Fitting a minibinder to a helical face of peptidyl-tRNA hydrolase

A protein surface that mixes greasy and polar groups poses an awkward chemical problem. Covering a hydrophobic side chain is usually favorable, but covering a polar one strips away water that something must replace. This site on peptidyl-tRNA hydrolase from Asticcacaulis has both kinds, with tryptophans, histidines, lysines and arginines around a largely helical surface. The binder is a 66-residue miniprotein.

Target sequence: MYAVFSPAAVKGMKGNRGKLAAQAGHAYLHAWWDAHARHPELAAAYRKGPRAFKIALMPKDEDGADEAWFDRLLEAYRDRTGVTKVIDAGFTVFEGPTLTCIGIGPISPDDREEVLAGLRPLI

Starting binder: ESLEEFLAKLFDKFESADDDEGGMDKVFSKIEEWADENDDDDDDDFALFVFIFFFLDLAMARADES

In silico complex, binder last:
């Protein structure tokens, strides 16, 4: 499963890894649950498989990631697995509801995703 | 509040949570609230990551049993 973070949200959470972990937790939970509802075979295989990876990614600077970019990424996976948008009502460092990340649930091994492979690890 | 005290309370909340997505999500929301209040505690970050993955595994197991 994947959590793809907004660079602006990561910047706003810098120095608080607990908040990053919680946002990733929301992303993984909701994406898996959406997969459980719409793609139960993928959800079951992920949970029972020996490689239940939980991966956190962020777009590169050259991706020019804005809200529309995240929407396109979510829609690219919407029909292939569970997906979710994580919106925080307000961090201590934000002044309102903010997209923090998107969650992408378990993917079929046959659905190799070069877009996700082109993203950098969350650091 | 120490991380150990928080985790003990969080386990109690997890045991009483509804088996639906909203009930499980409340557990993660409590982690976020704690992290907000304890912004300067860098030594506990690894434990929080381990605990989040543990809760994810439990939530998925509950969903499969229903």
């Amino acid at each position: 499963m994947y959590a793809v973070f907004s660079p602006a949200a990561v910047k706003g959470m810098k120095g608080n890894r607990g908040k990053l972990a919680a946002q990733a937790g929301h992303a993984y939970l909701h994406a898996w649950w959406d997969a459980h509802a719409r793609h139960p075979e993928l959800a079951a295989a992920y949970r029972k498989g020996p490689r239940a990876f939980k991966i956190a990614l962020m777009p590169k600077d050259e991706d020019g990631a804005d809200e529309a970019w995240f929407d396109r990424l979510l829609e690219a996976y919407r029909d292939r697995t569970g997906v979710t948008k994580v919106i925080d009502a307000g961090f201590t460092v934000f002044e309102g509801p903010t997209l923090t990340c998107i969650g992408i649930g378990p993917i079929s091994p046959d659905d190799r995703e070069e877009v996700l492979a082109g993203l950098r690890p969350l650091i | 509040e120490s991380l150990e005290e928080f985790l003990a309370k969080l386990f109690d909340k997890f045991e009483s949570a509804d088996d639906d997505e909203g009930g499980m999500d409340k557990v993660f929301s409590k982690i976020e609230e704690w992290a907000d209040e304890n912004d300067d505690d860098d030594d506990d970050d690894f434990a929080l990551f381990v605990f989040i993955f543990f809760f994810l595994d439990l939530a998925m197991a509950r969903a499969d049993e229903s």

Every structure and binding effect here is computed, and none is measured. At each step a script mutates the best design so far, called the parent. Mutations are always in the binder, and target residues are labeled as such.

Step 1 is F28L. The predicted change in binding is an increase. The starting design cannot be placed reliably on the target, whereas L28, in the binder's second helix, settles against target G25, H26 and L29. Leucine may fit against this helix more easily than a rigid aromatic ring. The variant becomes the parent.

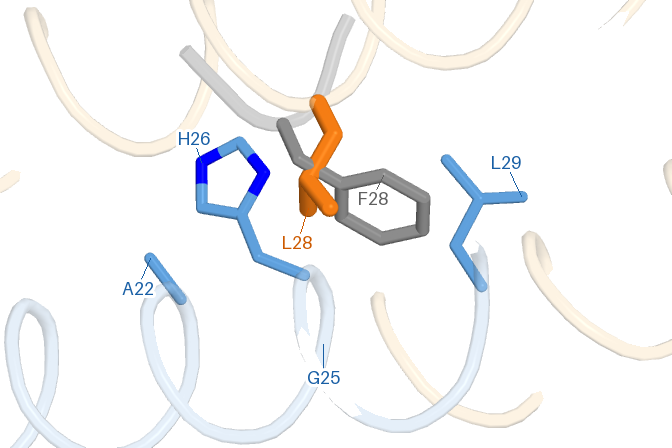
F28L beside target G25, H26 and L29, with the old side chain in gray, the new one in orange and target residues in blue. Only one of the repeated predictions is pictured each time, with dashes for its possible hydrogen bonds; the text goes by what most predictions agree on, which may be fewer bonds.

Step 2 is L56V, in the third helix. Once it is in the sequence, affinity is expected to be lower. Leucine reaches target Y28, L29 and K54, while valine, a carbon shorter, misses L29. That lost hydrophobic contact may be the cost in this background, and L56 stays.

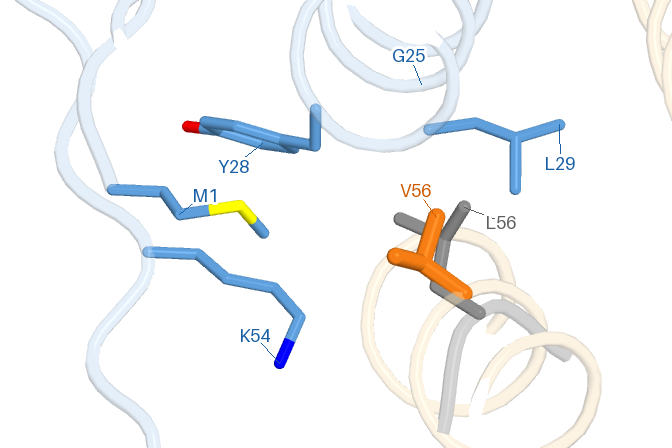
L56V with target G25, Y28, L29 and K54.

Step 3 combines E21R/E32G/D64E. After these mutations, the modelled binder holds the target more tightly than the parent does. Glycine at 32 gives up a salt bridge to target K19 and hydrogen bonds to target Q23 and H26, but also removes a negative charge near target D88. R21 still lies against target W33, without the old hydrogen bond to target H30. E64 preserves the packing with target W32 and the salt bridge to target R47. Relief of repulsion could contribute, though no mutation is tested alone. All three carry forward.

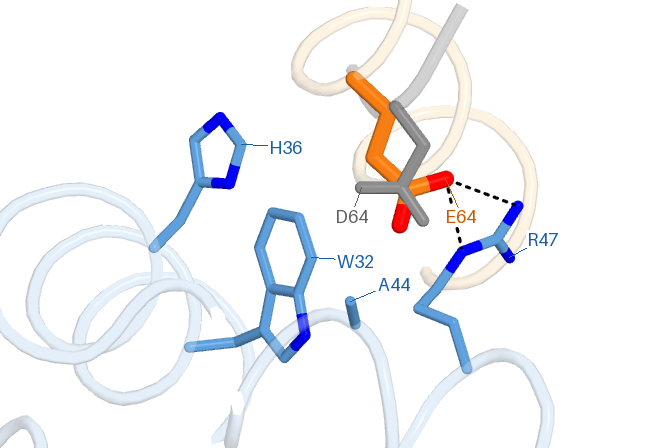
D64E with target W32, H36, A44 and R47.

Step 4 is M24Q/A35Y/D36S, all in the second helix. This variant's affinity is estimated to be lower than the parent's. Q24 meets target W33 as methionine did. Y35 stays against target G18 but lacks alanine's backbone hydrogen bond to target N16. S36 bonds to that asparagine instead, abandoning a salt bridge to target K19. Losing the charge pair is one plausible cause, and the parent is kept.

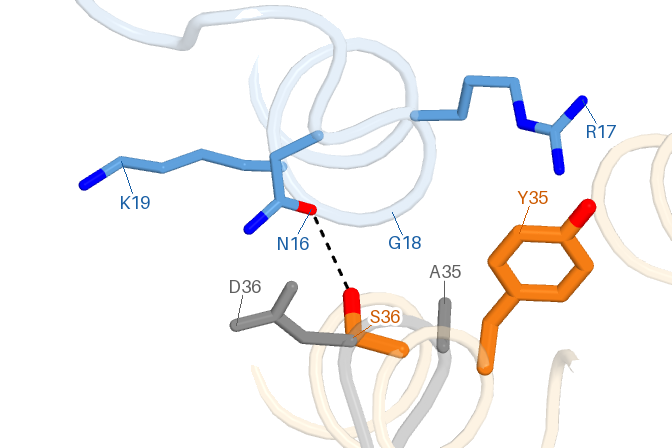
A35Y and D36S near target N16, G18 and K19, with the old binder laid onto the new pose.

Step 5 is D36E/D40P. Predicted binding is better than the parent's. The longer E36 retains the salt bridge to target K19 and now also packs against that lysine. In the binder's loop, D40 has no lasting target contact, while proline just brushes target N16. Either extra reach or a stiffer loop might help, and both mutations are adopted.

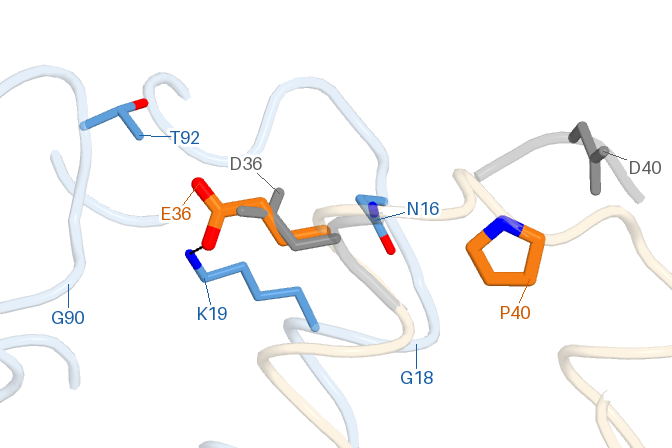
D36E and D40P with target N16, G18, K19, G90 and T92.

Step 6 is S29D. Following this mutation, the target is predicted to be bound about as well as by the parent. Serine and aspartate both hydrogen bond to target H26, so the added charge seems to offer little. S29 remains.

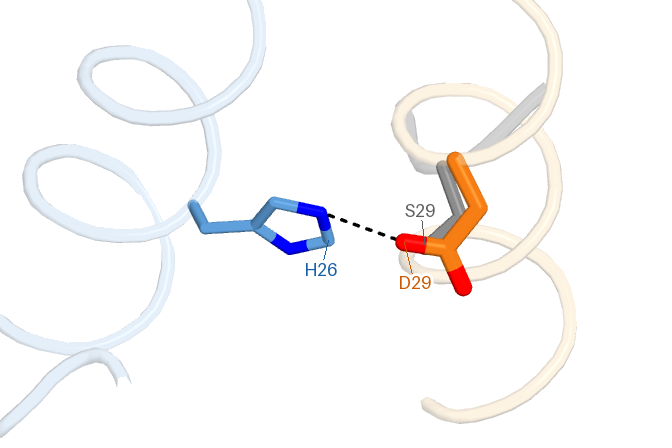
S29D beside target H26.

Step 7 brings S29Y/G32V/F49V. The computed effect on binding is a decrease. Y29 rests against target H26 without serine's hydrogen bond, and V32 makes only glancing contact. V49 scarcely reaches target A21, whereas phenylalanine covers target R17 and A21. Binder D25 also loses its hydrogen bond to target H26 and its packing against target H26 and H30. New contacts with target A22 apparently do not compensate, so the set is dropped.

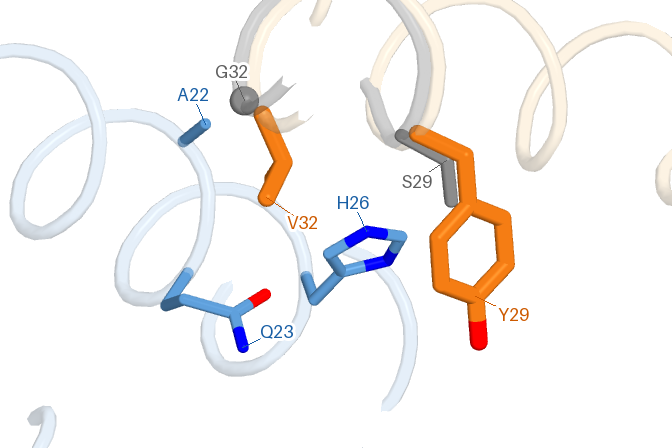
G32V and S29Y with target A22, Q23 and H26.

Step 8 is L28F/L56K/E64K. With these in the sequence, predicted affinity is far lower, and no dependable pose emerges. The set reverses step 1, puts a charge in place of a well-packed leucine, and turns the acid facing target R47 into a base. Each is a plausible liability, but their effects cannot be separated. The parent stands.

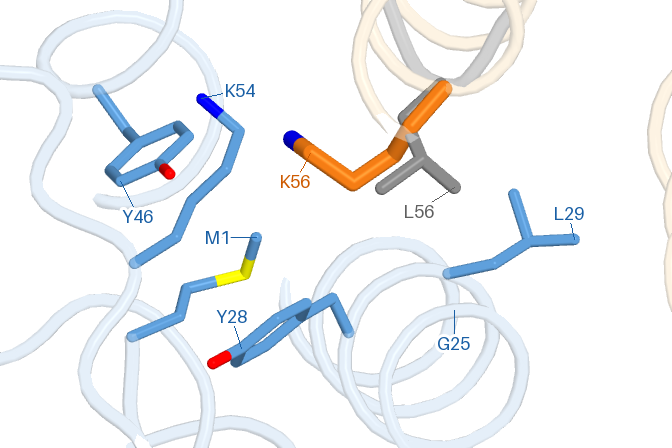
L56K with target Y28, L29, Y46 and K54.

Step 9 is L28D/D45T/L48E. Afterward, the binder is expected to hold the target far more loosely than the parent does, and its placement is again uncertain. In the parent, L28 lies against target G25 and H26, D45 hydrogen bonds to the backbone of target G18, and L48 grazes that glycine. Burying acids in place of leucines is probably costly, although there are no reliable new contacts to confirm it. None is kept.

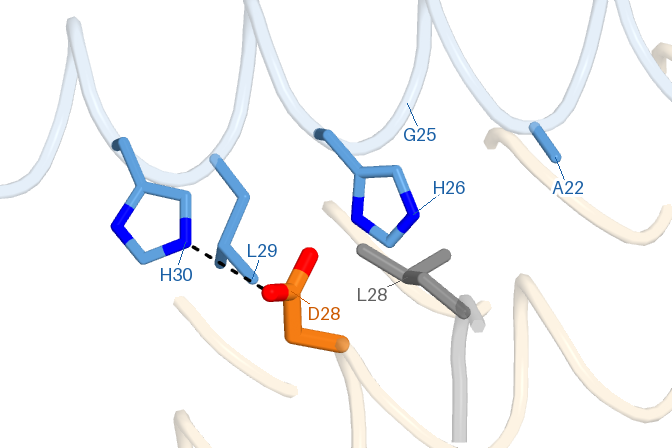
L28D with target A22, G25, H26, L29 and H30.

Step 10 is L48I, in the third helix. The variant's estimated affinity is higher than the parent's. Leucine only skims target G18, while isoleucine packs against it. Glycine leaves the target backbone exposed, and isoleucine's earlier branching may suit that shallow surface. I48 carries forward, even though binder L56 loses contact with target G25.

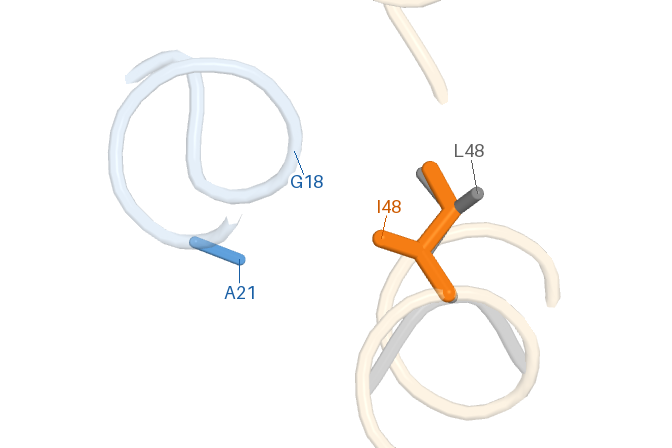
L48I beside target G18 and A21.

Step 11 reverses two charges with D25R/E36R. Computed binding is far worse than the parent's. D25 hydrogen bonds to target H26 and H30, but arginine merely leans on the latter. R36 replaces the salt bridge to target K19 with two positive charges close together. This stretch of the target appears to prefer acidic partners, and both acids stay.

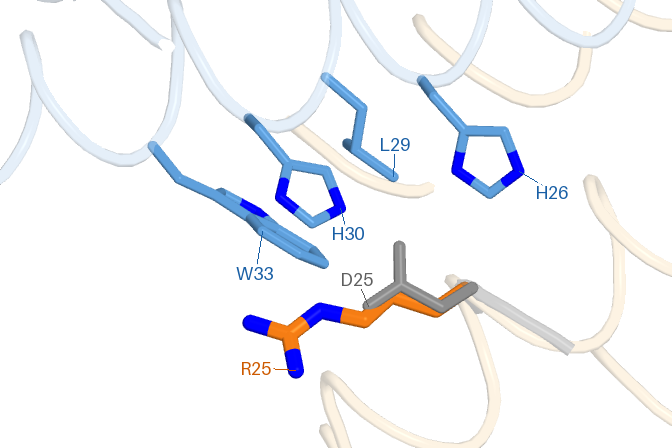
D25R with target H26, L29, H30 and W33.

Step 12 is P40F/L56I. Following this pair, the target is predicted to be bound far less well than by the parent. F40 packs against target G18, which proline only grazes, and I56 trades target L29 for target G25. Two hydrogen bonds disappear elsewhere, from binder D45 to the backbone of target G18 and from the backbone of binder A63 to target H36. The new shapes may shift how the third helix sits. Neither is retained.

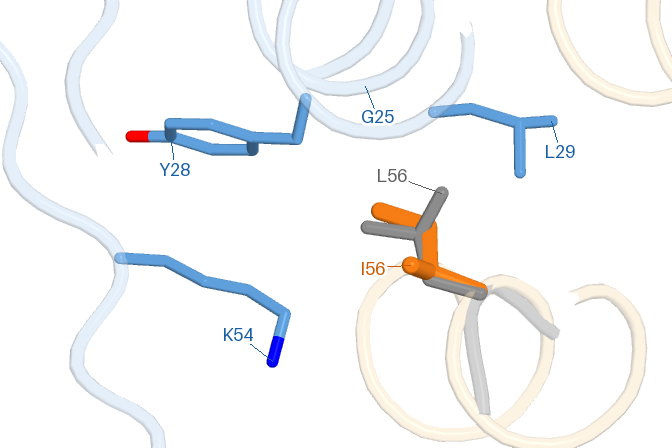
L56I with target G25, Y28, L29 and K54.

Step 13 is E64N, near the binder's C terminus. The predicted change in binding is a decrease. Glutamate packs against target W32 and R47 and forms a salt bridge with the arginine. The shorter, neutral asparagine hardly reaches either, and binder A63 loses its hydrogen bond to target H36. Since aspartate also made the bridge, charge probably matters more than length. E64 stays.

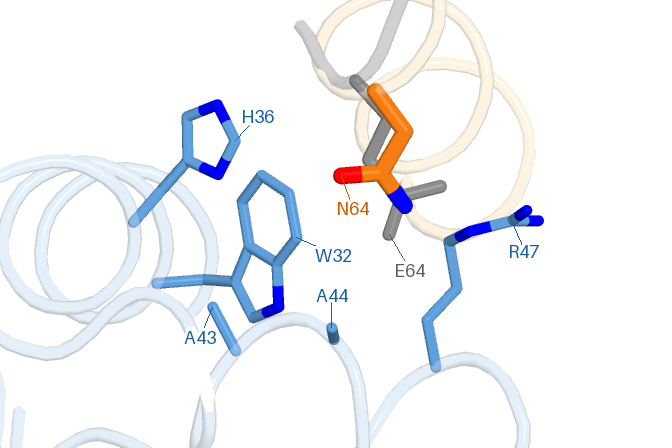
E64N with target W32, H36 and R47.

Step 14 is R21L/D25Y/E36K. Once these are in place, affinity is expected to be far lower, and the model finds no trustworthy pose. The parent uses these positions to meet target W33, H26, H30 and K19. As in step 11, the acids at 25 and 36 go together, which suggests that at least one is important without showing which. The parent is unchanged.

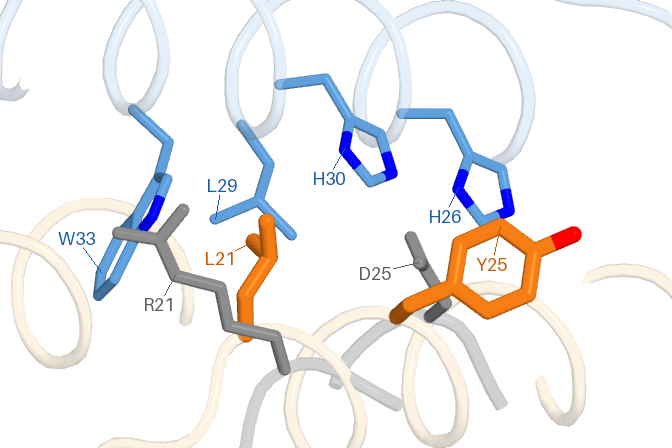
D25Y and R21L with target H26, L29, H30 and W33.

Step 15 is I52V/F53L/A61E/A63T, all in the third helix. After these mutations, the binder is predicted to grip the target more tightly than the parent does. V52 eases away from target A21, L53 maintains contact with target K54, and E61, like alanine, only brushes target R47. T63 extends packing from target W32 to target W33 and H36, and its hydrogen bond goes to that second tryptophan instead of the histidine. Binder L56 and A59 gain contacts with target G25 and L29, respectively. Threonine is a tempting explanation, but the credit belongs to the set, which carries forward.

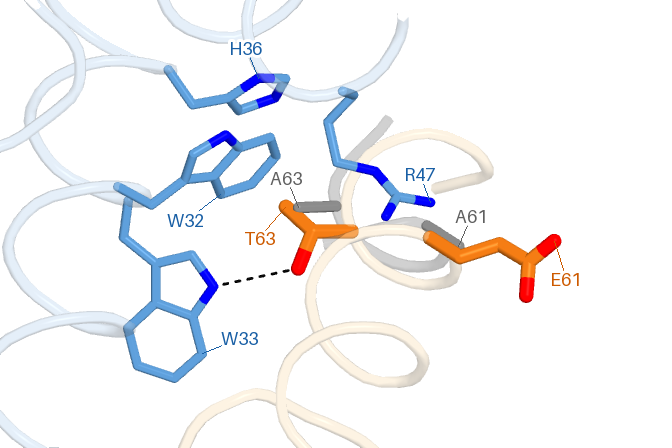
A63T and A61E with target W32, W33, H36 and R47.

Step 16 is S29D/D44Q/L56V. This variant's affinity is estimated to be close to the parent's. D29 keeps the hydrogen bond to target H26, and position 44 has no persistent contact either way. V56 loses target Y28 and L29, while binder D25 and V52 gain packing and binder D57 switches its salt bridge from target R47 to target K54. These adjustments might offset the valine penalty seen in step 2, but the contacts do not settle it. The parent is kept.

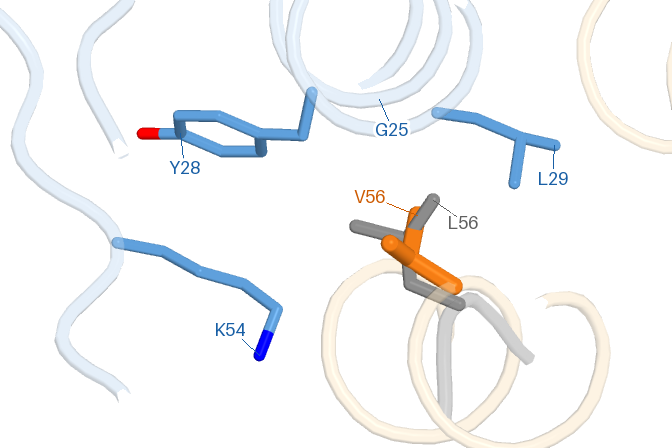
L56V among target G25, Y28, L29 and K54.

The best design overall comes from step 15 and carries E21R/F28L/E32G/D36E/D40P/L48I/I52V/F53L/A61E/A63T/D64E. Its interface is modelled with confidence, and its predicted binding is far better than the starting design's.

Final binder: ESLEEFLAKLFDKFESADDDRGGMDKVLSKIGEWAEENDPDDDDDFAIFVFVLFFLDLAMERTEES

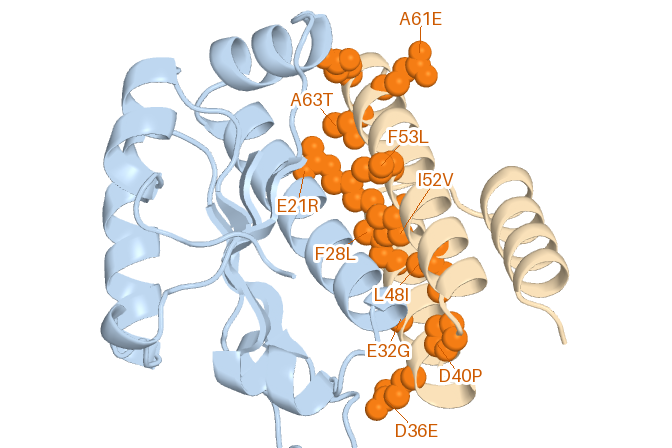
The whole final complex, with the target in pale blue, the binder in pale orange and side chains that differ from the start as orange spheres.

The predictions favor a binder that lays aliphatic side chains along this target's helix: leucine at 28 against target G25, H26 and L29, isoleucine at 48 over target G18, and leucine at 56 reaching target Y28 and L29. Binder M24, M60 and T63 cover the target's W32 and W33 patch. Around that core they favor acids, with D25 facing target H26 and H30, E36 paired with target K19, and E64 with target R47. Position 29 accepts either serine or aspartate as a small hydrogen-bonding partner for target H26.

They disfavor phenylalanine at 28 and loss of the acid at 64, and valine at 56 is tolerated at best. Although the evidence comes from combined mutations, they also argue against charges at 28 or 56 and against positive side chains at 25, 36 or 64.